The designed protein covers a patch on one face of its target that combines greasy and aromatic side chains with a strong positive charge. The target is the chi subunit of DNA polymerase III from Pseudovibrio, part of the machinery that loads sliding clamps onto bacterial DNA. The binder is a small helical protein of 85 residues.

Target sequence: MEEVLFYQLSKYPLEQALPVLLQKCLERDWAVVVEFGSKERRDALNAHLWSFSEEAFLPHGTKEDGFEEAQPIYLTCEGDSPNLPAVRFCVDRAPMREATGYERIIYMFDGNDPEALSEARKCWLDAKKTPFALTYWAQTDAGGWEKKAEQNNNKTAT

Starting design: MSRKLKKLEEAGFSEEQLEEFLIFFSEELEELGVPISEKQVKEYLKEAGGDPLDAFILMIMSAGGLSTKELDKAFEKALKKVRSQ

Modelled complex:
């Protein structure tokens, strides 16, 4: 079942939000790809994930680390997905990818960045034209997530 | 579940009333430091193919730095203004 999820960051940064979502994916035995808009951001997040939380170890790698097909979390700046992921994260203004073949496409954007916001509005309108389940989440004052909109979420009920 | 979208859908507003709502909502957002002009509201409507509910979502995205409580207050004030027309 293909879902498209928009996550608007406003209260705390990608570095805090992304690892939590990645951990949830791994708990479901889902392989993940994370596509970044820039190599600098990918490399910074790559380093951050190694030091994230003593309770959680998020096994991940880049193309430069090798063994791409075996990475539970693959970090990239391109449209590749050699680990055959169930979930694709599009972060740091990475382009939104076709949802066909994924359990989830997750588009995370910085709600405090006017350019990211403009791109997110366009991506949202484009996603609304598709038959995929679509959900928009925004950060709450308490640091969690609140659902702001959804579409087609009932079409998968049979 | 989006409570605000559901409230707008269930309000029984005409398309004209929904467009009035968007303008009142933008005025409330401007008072909270999110300057969305009437011209920008019309541009969001055009981007949304004339659908006021889609334009509302674009406005919510543009106001994503506001707290949930601030958004709730602005939303309810705009609803009351339409209903008092």
């Amino acid at each position: 079942m293909e879902e498209v999820l928009f996550y608007q960051l406003s209260k705390y940064p990608l570095e805090q939000a992304l690892p939590v979502l990645l951990q949830k994916c791994l708990e479901r035995d889902w392989a993940v790809v994370v596509e970044f808009g820039s190599k600098e951001r990918r490399d910074a997040l790559n380093a951050h994930l190694w030091s994230f939380s003593e309770e959680a170890f998020l096994p991940h790698g880049t193309k430069e680390d090798g063994f791409e097909e075996a990475q539970p979390i693959y970090l990239t700046c391109e449209g590749d997905s050699p680990n055959l992921p169930a979930v694709r994260f599009c972060v740091d203004r990475a382009p939104m990818r076709e949802a066909t073949g994924y359990e989830r496409i997750i588009y995370m954007f910085d709600g405090n960045d006017p350019e990211a916001l403009s791109e997110a509005r366009k991506c949202w309108l484009d996603a609304k034209k598709t038959p995929f389940a679509l959900t928009y989440w925004a950060q709450t004052d308490a640091g969690g997530w609140e659902k702001k909109a959804e579409q087609n979420n009932n079409k998968t009920a049979t | 579940m989006s409570r605000k979208l559901k409230k707008l859908e269930e309000a029984g507003f005409s398309e004209e009333q929904l467009e009035e709502f968007l303008i009142f909502f933008s005025e409330e957002l401007e008072e909270l430091g999110v300057p969305i002009s009437e011209k920008q509201v019309k541009e969001y409507l055009k981007e949304a193919g004339g659908d006021p509910l889609d334009a509302f979502i674009l406005m919510i995205m543009s106001a994503g730095g506001l707290s949930t409580k601030e958004l709730d207050k602005a939303f309810e004030k705009a609803l009351k203004k339409v209903r008092s027309q």

Two parts of the target formed most of the patch: a helix carrying Arg121, Trp124, Leu125 and Lys128, and strands contributing Tyr136 and residues 146 to 151. Binder helix 4 supplied the centre of the interface, with Asp54, Ile57, Leu58, Ile60 and Met61 all in contact. Tyr44 on helix 3 lay against the target's Arg121, and Thr68 on helix 5 reached its Glu146. All structures and effects on binding described here were computed, and none was measured.

### Variant 1: Asp54Phe

Changing Asp54, on binder helix 4, to phenylalanine left predicted binding much reduced, and the starting design remained the current lead. Asp54 had formed a salt bridge with the target's Lys128. The model could not place the variant reliably, so its new contacts are unknown. A likely reason is that phenylalanine has no negative charge to offer the lysine.

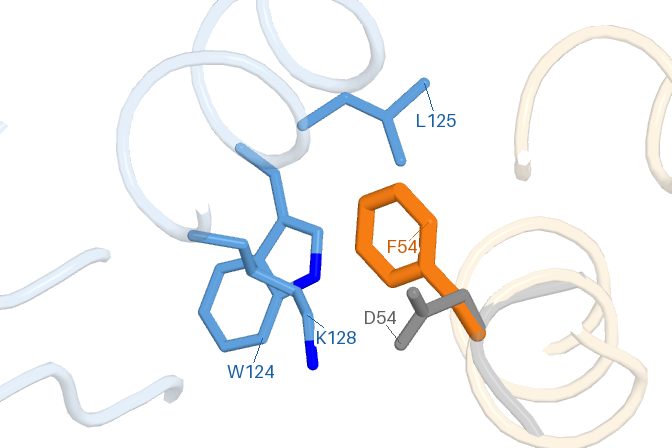
Asp54Phe near the target's Trp124, Leu125 and Lys128, with the variant laid onto the earlier design's pose: old side chain gray, new one orange, target residues blue. In every panel, a dashed line is a polar contact in that particular model; the text counts only contacts that most of the models share.

### Variant 2: Gly65Lys

Gly65, in the loop after helix 4, became lysine, and predicted binding was essentially unchanged; the change was not kept. The residue's backbone hydrogen bond to the target's Lys11 was present before and after. Binder Met61 also picked up contacts with the target's Phe109 and Ala120, without a visible benefit. The new side chain probably added little because the contact here came from the backbone.

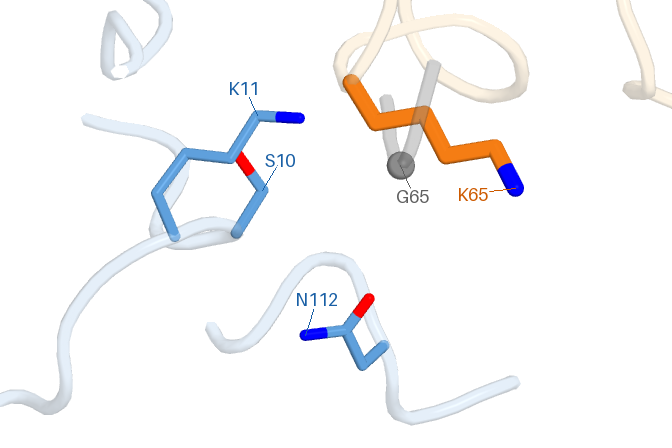
Gly65Lys near the target's Ser10, Lys11 and Asn112.

### Variant 3: Met1Phe

With phenylalanine in place of Met1, at the binder's N-terminal end, predicted binding was about the same, and the lead stood. Met1 had made only marginal contact with the target's Lys147, whereas Phe1 rested against Lys148. The extra contact evidently counted for little, perhaps because it lay at the edge of the interface.

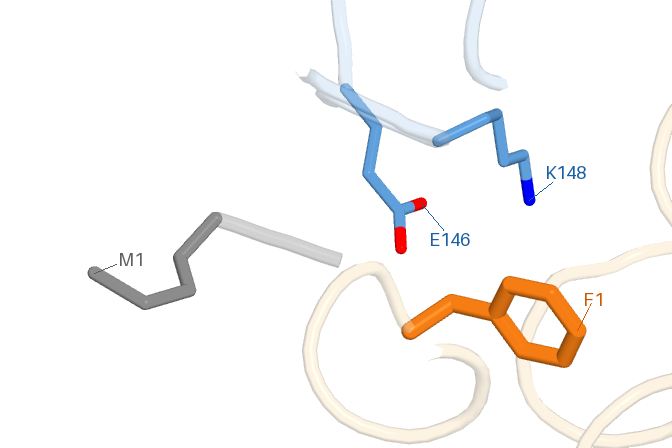
Met1Phe near the target's Glu146 and Lys148, with the old binder laid onto the new pose.

### Variant 4: Ser62Met

Ser62, on helix 4, was replaced by methionine. Predicted binding was again unchanged, and serine was retained. Both side chains only grazed the target's Leu117 and Arg121, so the larger, greasier one found little to cover. Elsewhere, binder Ile60 gained contact with the target's Lys148 and binder Thr68 with its Glu146, but neither shifted the outcome.

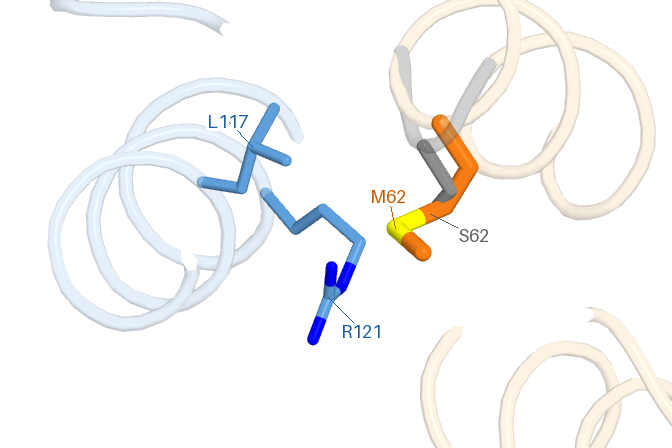
Ser62Met near the target's Leu117 and Arg121.

### Variant 5: Met61Gln

Exchanging Met61, on helix 4, for glutamine gave much reduced predicted binding, so methionine stayed. In the lead, Met61 lay against the target's Arg121, Trp124 and Tyr136, while its backbone hydrogen-bonded to Gln8. No reliable placement emerged for the variant, which leaves its contacts unknown. Glutamine's polar end probably suits this largely aromatic setting less well than methionine does.

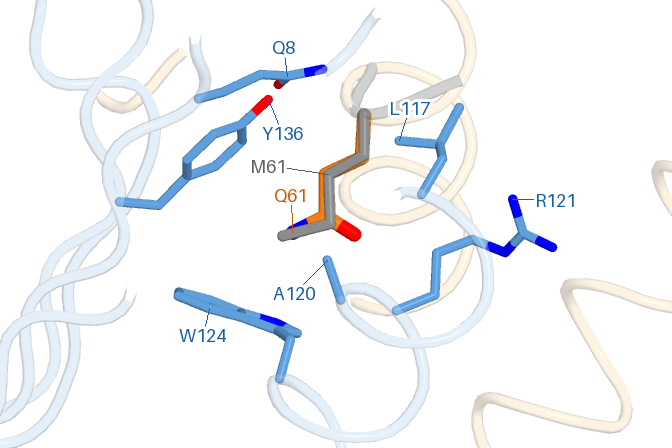
Met61Gln near the target's Gln8, Leu117, Ala120, Arg121, Trp124 and Tyr136, with the variant laid onto the earlier design's pose.

### Variant 6: Tyr44Lys

Lysine at position 44, on helix 3, reduced predicted binding, and the current lead kept its tyrosine. Tyr44 had packed against the target's Arg121. Lys44 instead brought a second positive charge close to that arginine, and repulsion between the two is the probable cause.

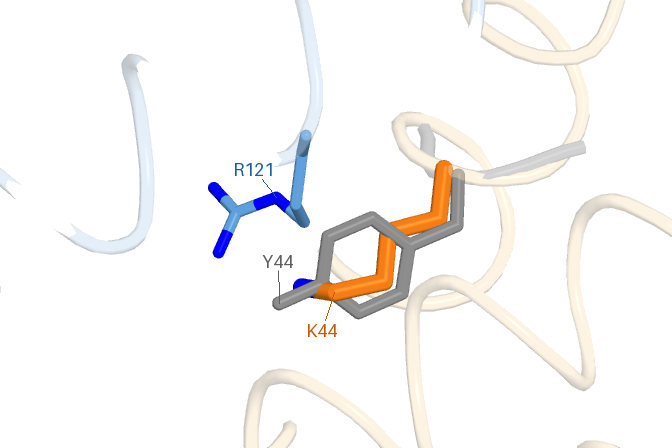
Tyr44Lys near the target's Arg121.

### Variant 7: Ile60Leu

Ile60, on helix 4, became leucine. Predicted binding was improved, and this variant became the current lead. Ile60 had packed against the target's Tyr136; Leu60 made a backbone hydrogen bond to it instead. Around it, binder Tyr44 and the backbone of binder Leu58 gained hydrogen bonds to the target's Arg121, and Met61 reached Ala120. The two side chains are equally greasy and the same size, so the gain may have come from these neighbouring shifts, though the contacts do not settle it.

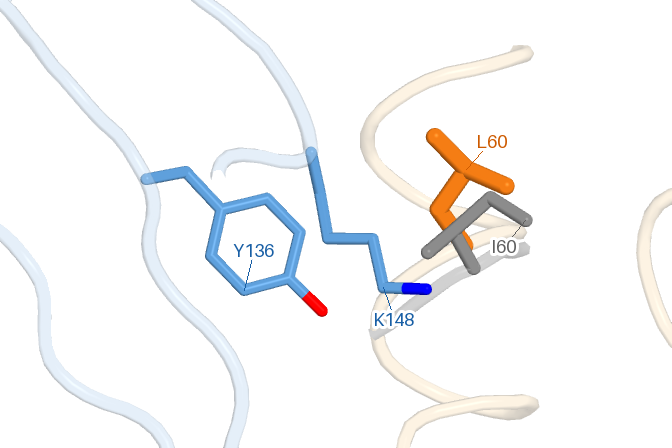
Ile60Leu near the target's Tyr136 and Lys148.

### Variant 8: Thr68Asn

Adding asparagine in place of Thr68, on helix 5, improved predicted binding further, and the change was carried forward with Leu60. Thr68 had hydrogen-bonded to the target's Glu146 and packed against it. Asn68 kept the packing, bonded to Glu146 through its backbone, and used its side chain to reach both Lys148 and the backbone of Lys147. Asparagine's amide, with more hydrogen-bonding capacity than a hydroxyl, plausibly suits this polar edge. Other gains accompanied it, including a salt bridge between binder Asp51 and the target's Lys128.

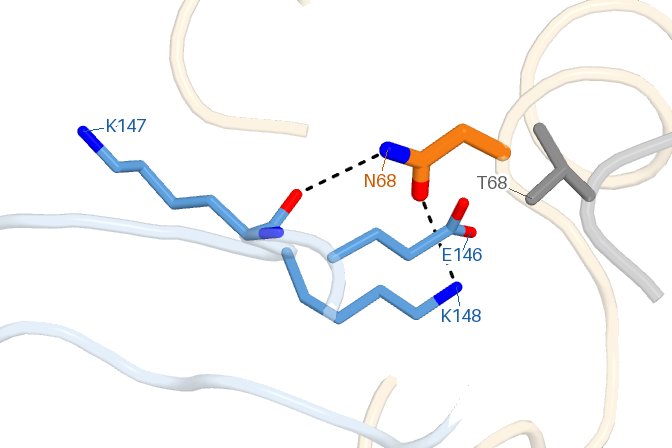
Thr68Asn near the target's Glu146, Lys147 and Lys148.

### Variant 9: Met61Ser

Serine at position 61 left predicted binding much reduced, and the lead was not altered. The backbone bond to the target's Gln8 survived, and Ser61 gained a hydrogen bond to Arg121. Lost, however, was Met61's packing against Ala120, Arg121, Trp124 and Tyr136. Serine is probably too small to fill that space. Binder Asp51 also lost its salt bridge with Lys128.

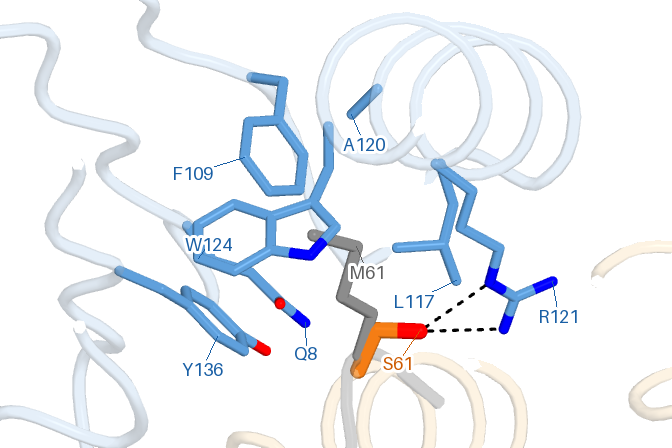
Met61Ser near the target's Gln8, Phe109, Leu117, Ala120, Arg121, Trp124 and Tyr136.

### Variant 10: Leu58Phe

Phenylalanine replaced Leu58, on helix 4, and predicted binding was improved. The variant became the current lead, now carrying Phe58, Leu60 and Asn68. Both side chains packed against the target's Arg121 and Leu125, although the backbone hydrogen bond to Arg121 disappeared. In its place, binder Glu47 formed a salt bridge with Arg121, which may account for the gain. Tyr44 lost its hydrogen bond to that same arginine.

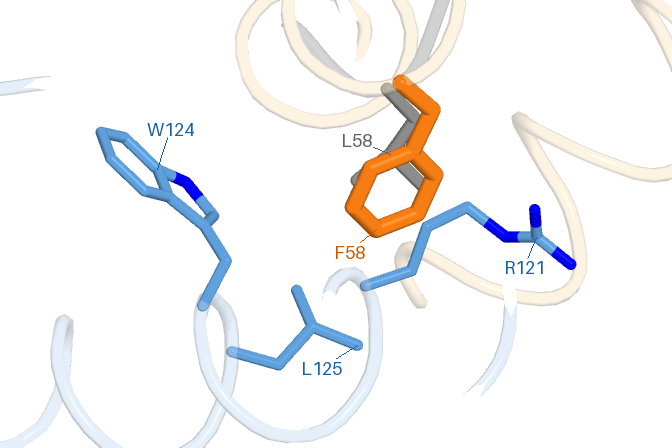
Leu58Phe near the target's Arg121, Trp124 and Leu125.

### Variant 11: Leu66Gln

Leu66, in the loop before helix 5, was changed to glutamine, with predicted binding unchanged and the lead left as it was. Before and after, the residue's backbone hydrogen-bonded to the target's Lys148. Since the side chain took no part in that contact, its identity probably mattered little.

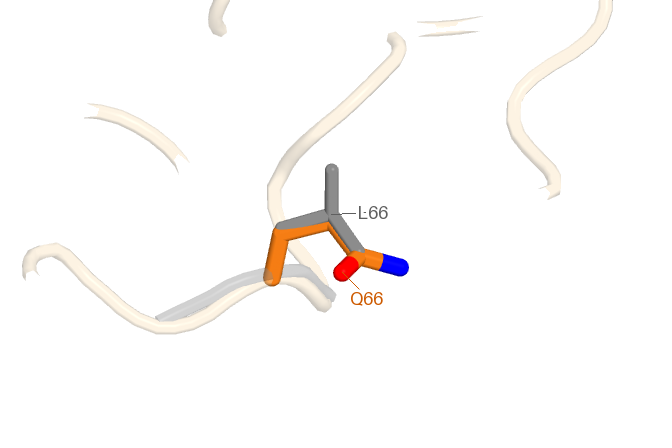
Leu66Gln, with no target residue close enough to be drawn.

### Variant 12: Met61Glu

A change of Met61 to glutamate much reduced predicted binding, and it was dropped. Glu61 retained the backbone bond to the target's Gln8 and some packing against Tyr136, but contact with Phe109 and Trp124 was gone. A charged side chain is probably a poor match for these aromatic rings.

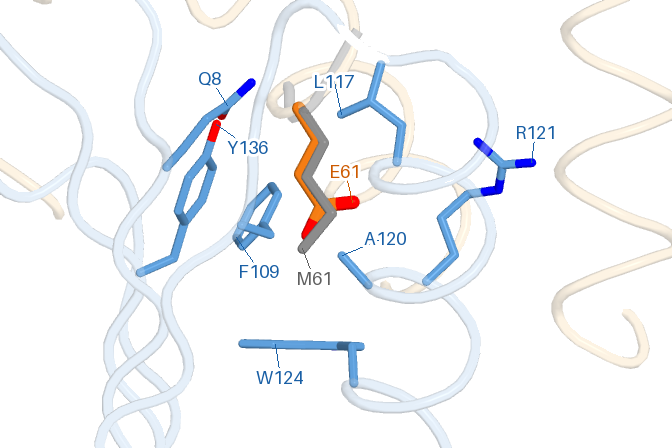
Met61Glu near the target's Gln8, Phe109, Leu117, Ala120, Arg121, Trp124 and Tyr136.

### Variant 13: Phe58Met

Methionine in place of the newly adopted Phe58 gave reduced predicted binding, so phenylalanine was kept. Met58 still packed against the target's Arg121 and Leu125, and even regained a backbone hydrogen bond to Arg121. What vanished was the salt bridge between binder Glu47 and Arg121, the likeliest reason for the setback.

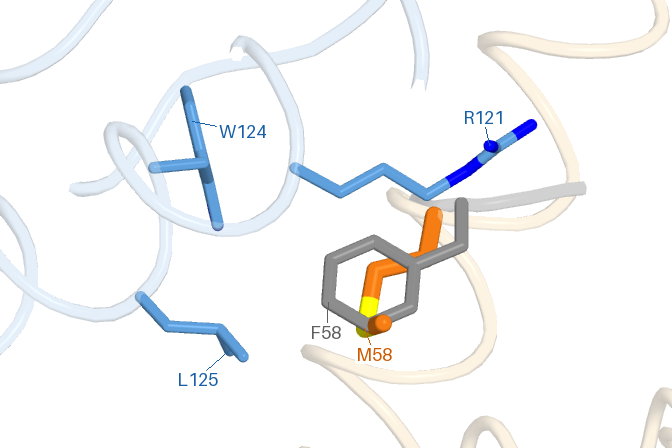
Phe58Met near the target's Arg121, Trp124 and Leu125.

### Variant 14: Phe58Trp

Tryptophan at the same position also reduced predicted binding, and Phe58 remained. Trp58 covered Arg121 and Leu125 and made additional hydrogen bonds to Arg121, yet the Glu47 salt bridge was again missing, as was a hydrogen bond from binder Asp54 to the target's Trp124. The larger ring may have disturbed these neighbours.

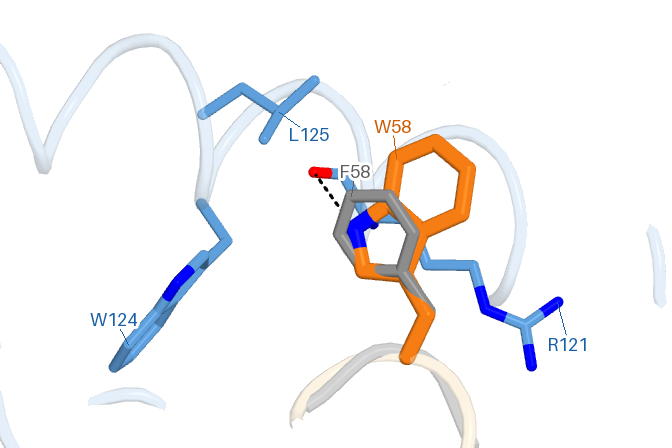
Phe58Trp near the target's Arg121, Trp124 and Leu125.

### Variant 15: Asp51Glu

Asp51, in the loop before helix 4, was lengthened to glutamate, and predicted binding stayed about the same; aspartate was retained. Asp51's salt bridge with the target's Lys128 was no longer seen, nor was Asp54's hydrogen bond to Trp124. Glutamate preserves the negative charge near the lysine, which may be why these losses cost so little.

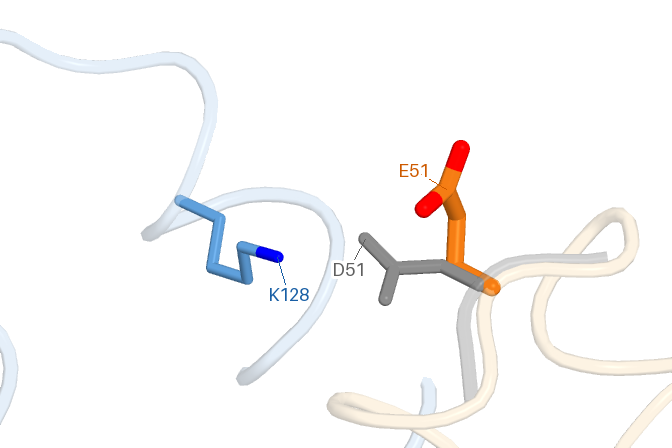
Asp51Glu near the target's Lys128.

### Variant 16: Asp51Leu

Leucine at position 51 brought much reduced predicted binding, and the lead held. The same two contacts were lost as with glutamate, along with the backbone bond from binder Gly65 to the target's Lys11. Unlike glutamate, leucine offers no charge to Lys128, a probable part of the difference.

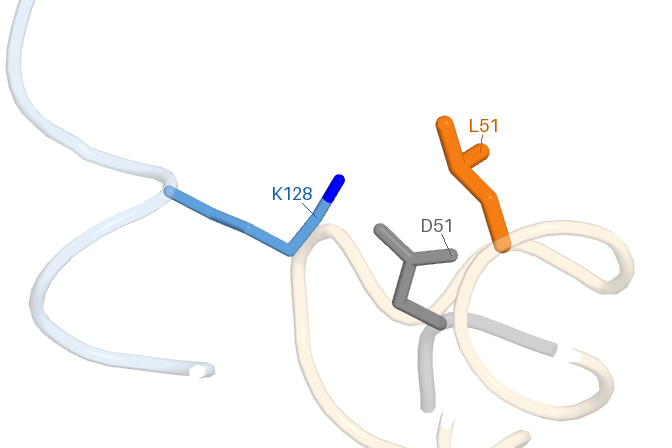
Asp51Leu near the target's Lys128.

### Variant 17: Tyr44Lys in the revised lead

Tyr44Lys was made again, now alongside Phe58, Leu60 and Asn68. Predicted binding was much reduced, a heavier cost than in the starting design, and Tyr44 stayed. Lysine once more sat close to the target's Arg121, so charge repulsion remains the likely explanation. Binder Ser2's contact with Lys147 and Asp54's hydrogen bond to Trp124 were lost as well.

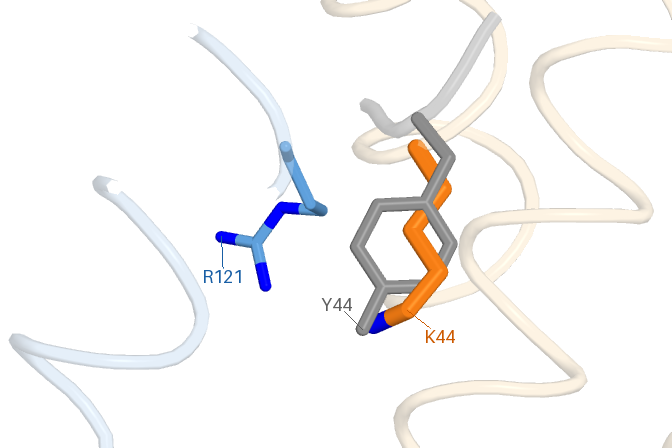
Tyr44Lys near the target's Arg121.

### The best design

The overall best design was the lead set by Leu58Phe, combining Ile60Leu, Thr68Asn and Leu58Phe. Its predicted binding was much improved over the starting design, and its interface was modelled with confidence.

Final design: MSRKLKKLEEAGFSEEQLEEFLIFFSEELEELGVPISEKQVKEYLKEAGGDPLDAFIFMLMSAGGLSNKELDKAFEKALKKVRSQ

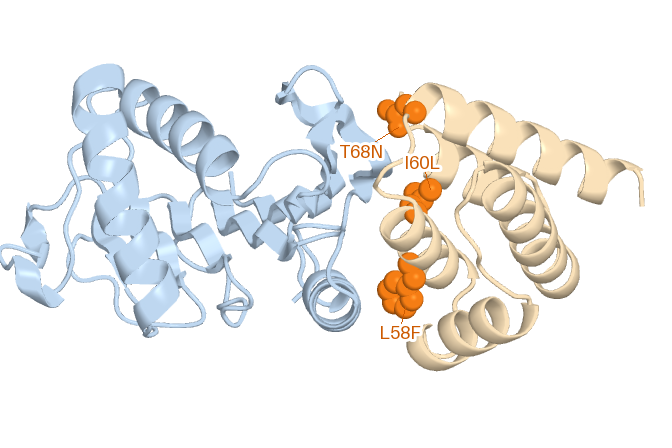
The whole final complex, with the target in pale blue, the binder in pale orange and the side chains that differ from the start as orange spheres.

### What this target wants from a binder

The predictions favor a greasy, flexible side chain at the centre and negative charge around it. At position 61, methionine suited the target's Phe109, Trp124 and Tyr136; glutamine, serine and glutamate were all much worse, even where the backbone bond to Gln8 survived.

The target's Arg121 and Lys128 call for acidic or aromatic partners. Position 54 favored aspartate over phenylalanine. Position 51 accepted either acid but not leucine. Position 44 favored tyrosine, and lysine there was costly both times. At position 58, phenylalanine did better than leucine, methionine or tryptophan, perhaps because it alone accompanied the Glu47 salt bridge with Arg121.

At the strand edge, asparagine at position 68 was favored over threonine, in keeping with its hydrogen bonds to Lys147 and Lys148. Leucine was preferred to isoleucine at position 60, for reasons that remain unclear. Positions 1, 62, 65 and 66 tolerated the single change tried at each, so they appear to offer less leverage. Above all, the predictions advise against adding positive charge beside Arg121, removing negative charge near Lys128, or placing polar or charged side chains at position 61.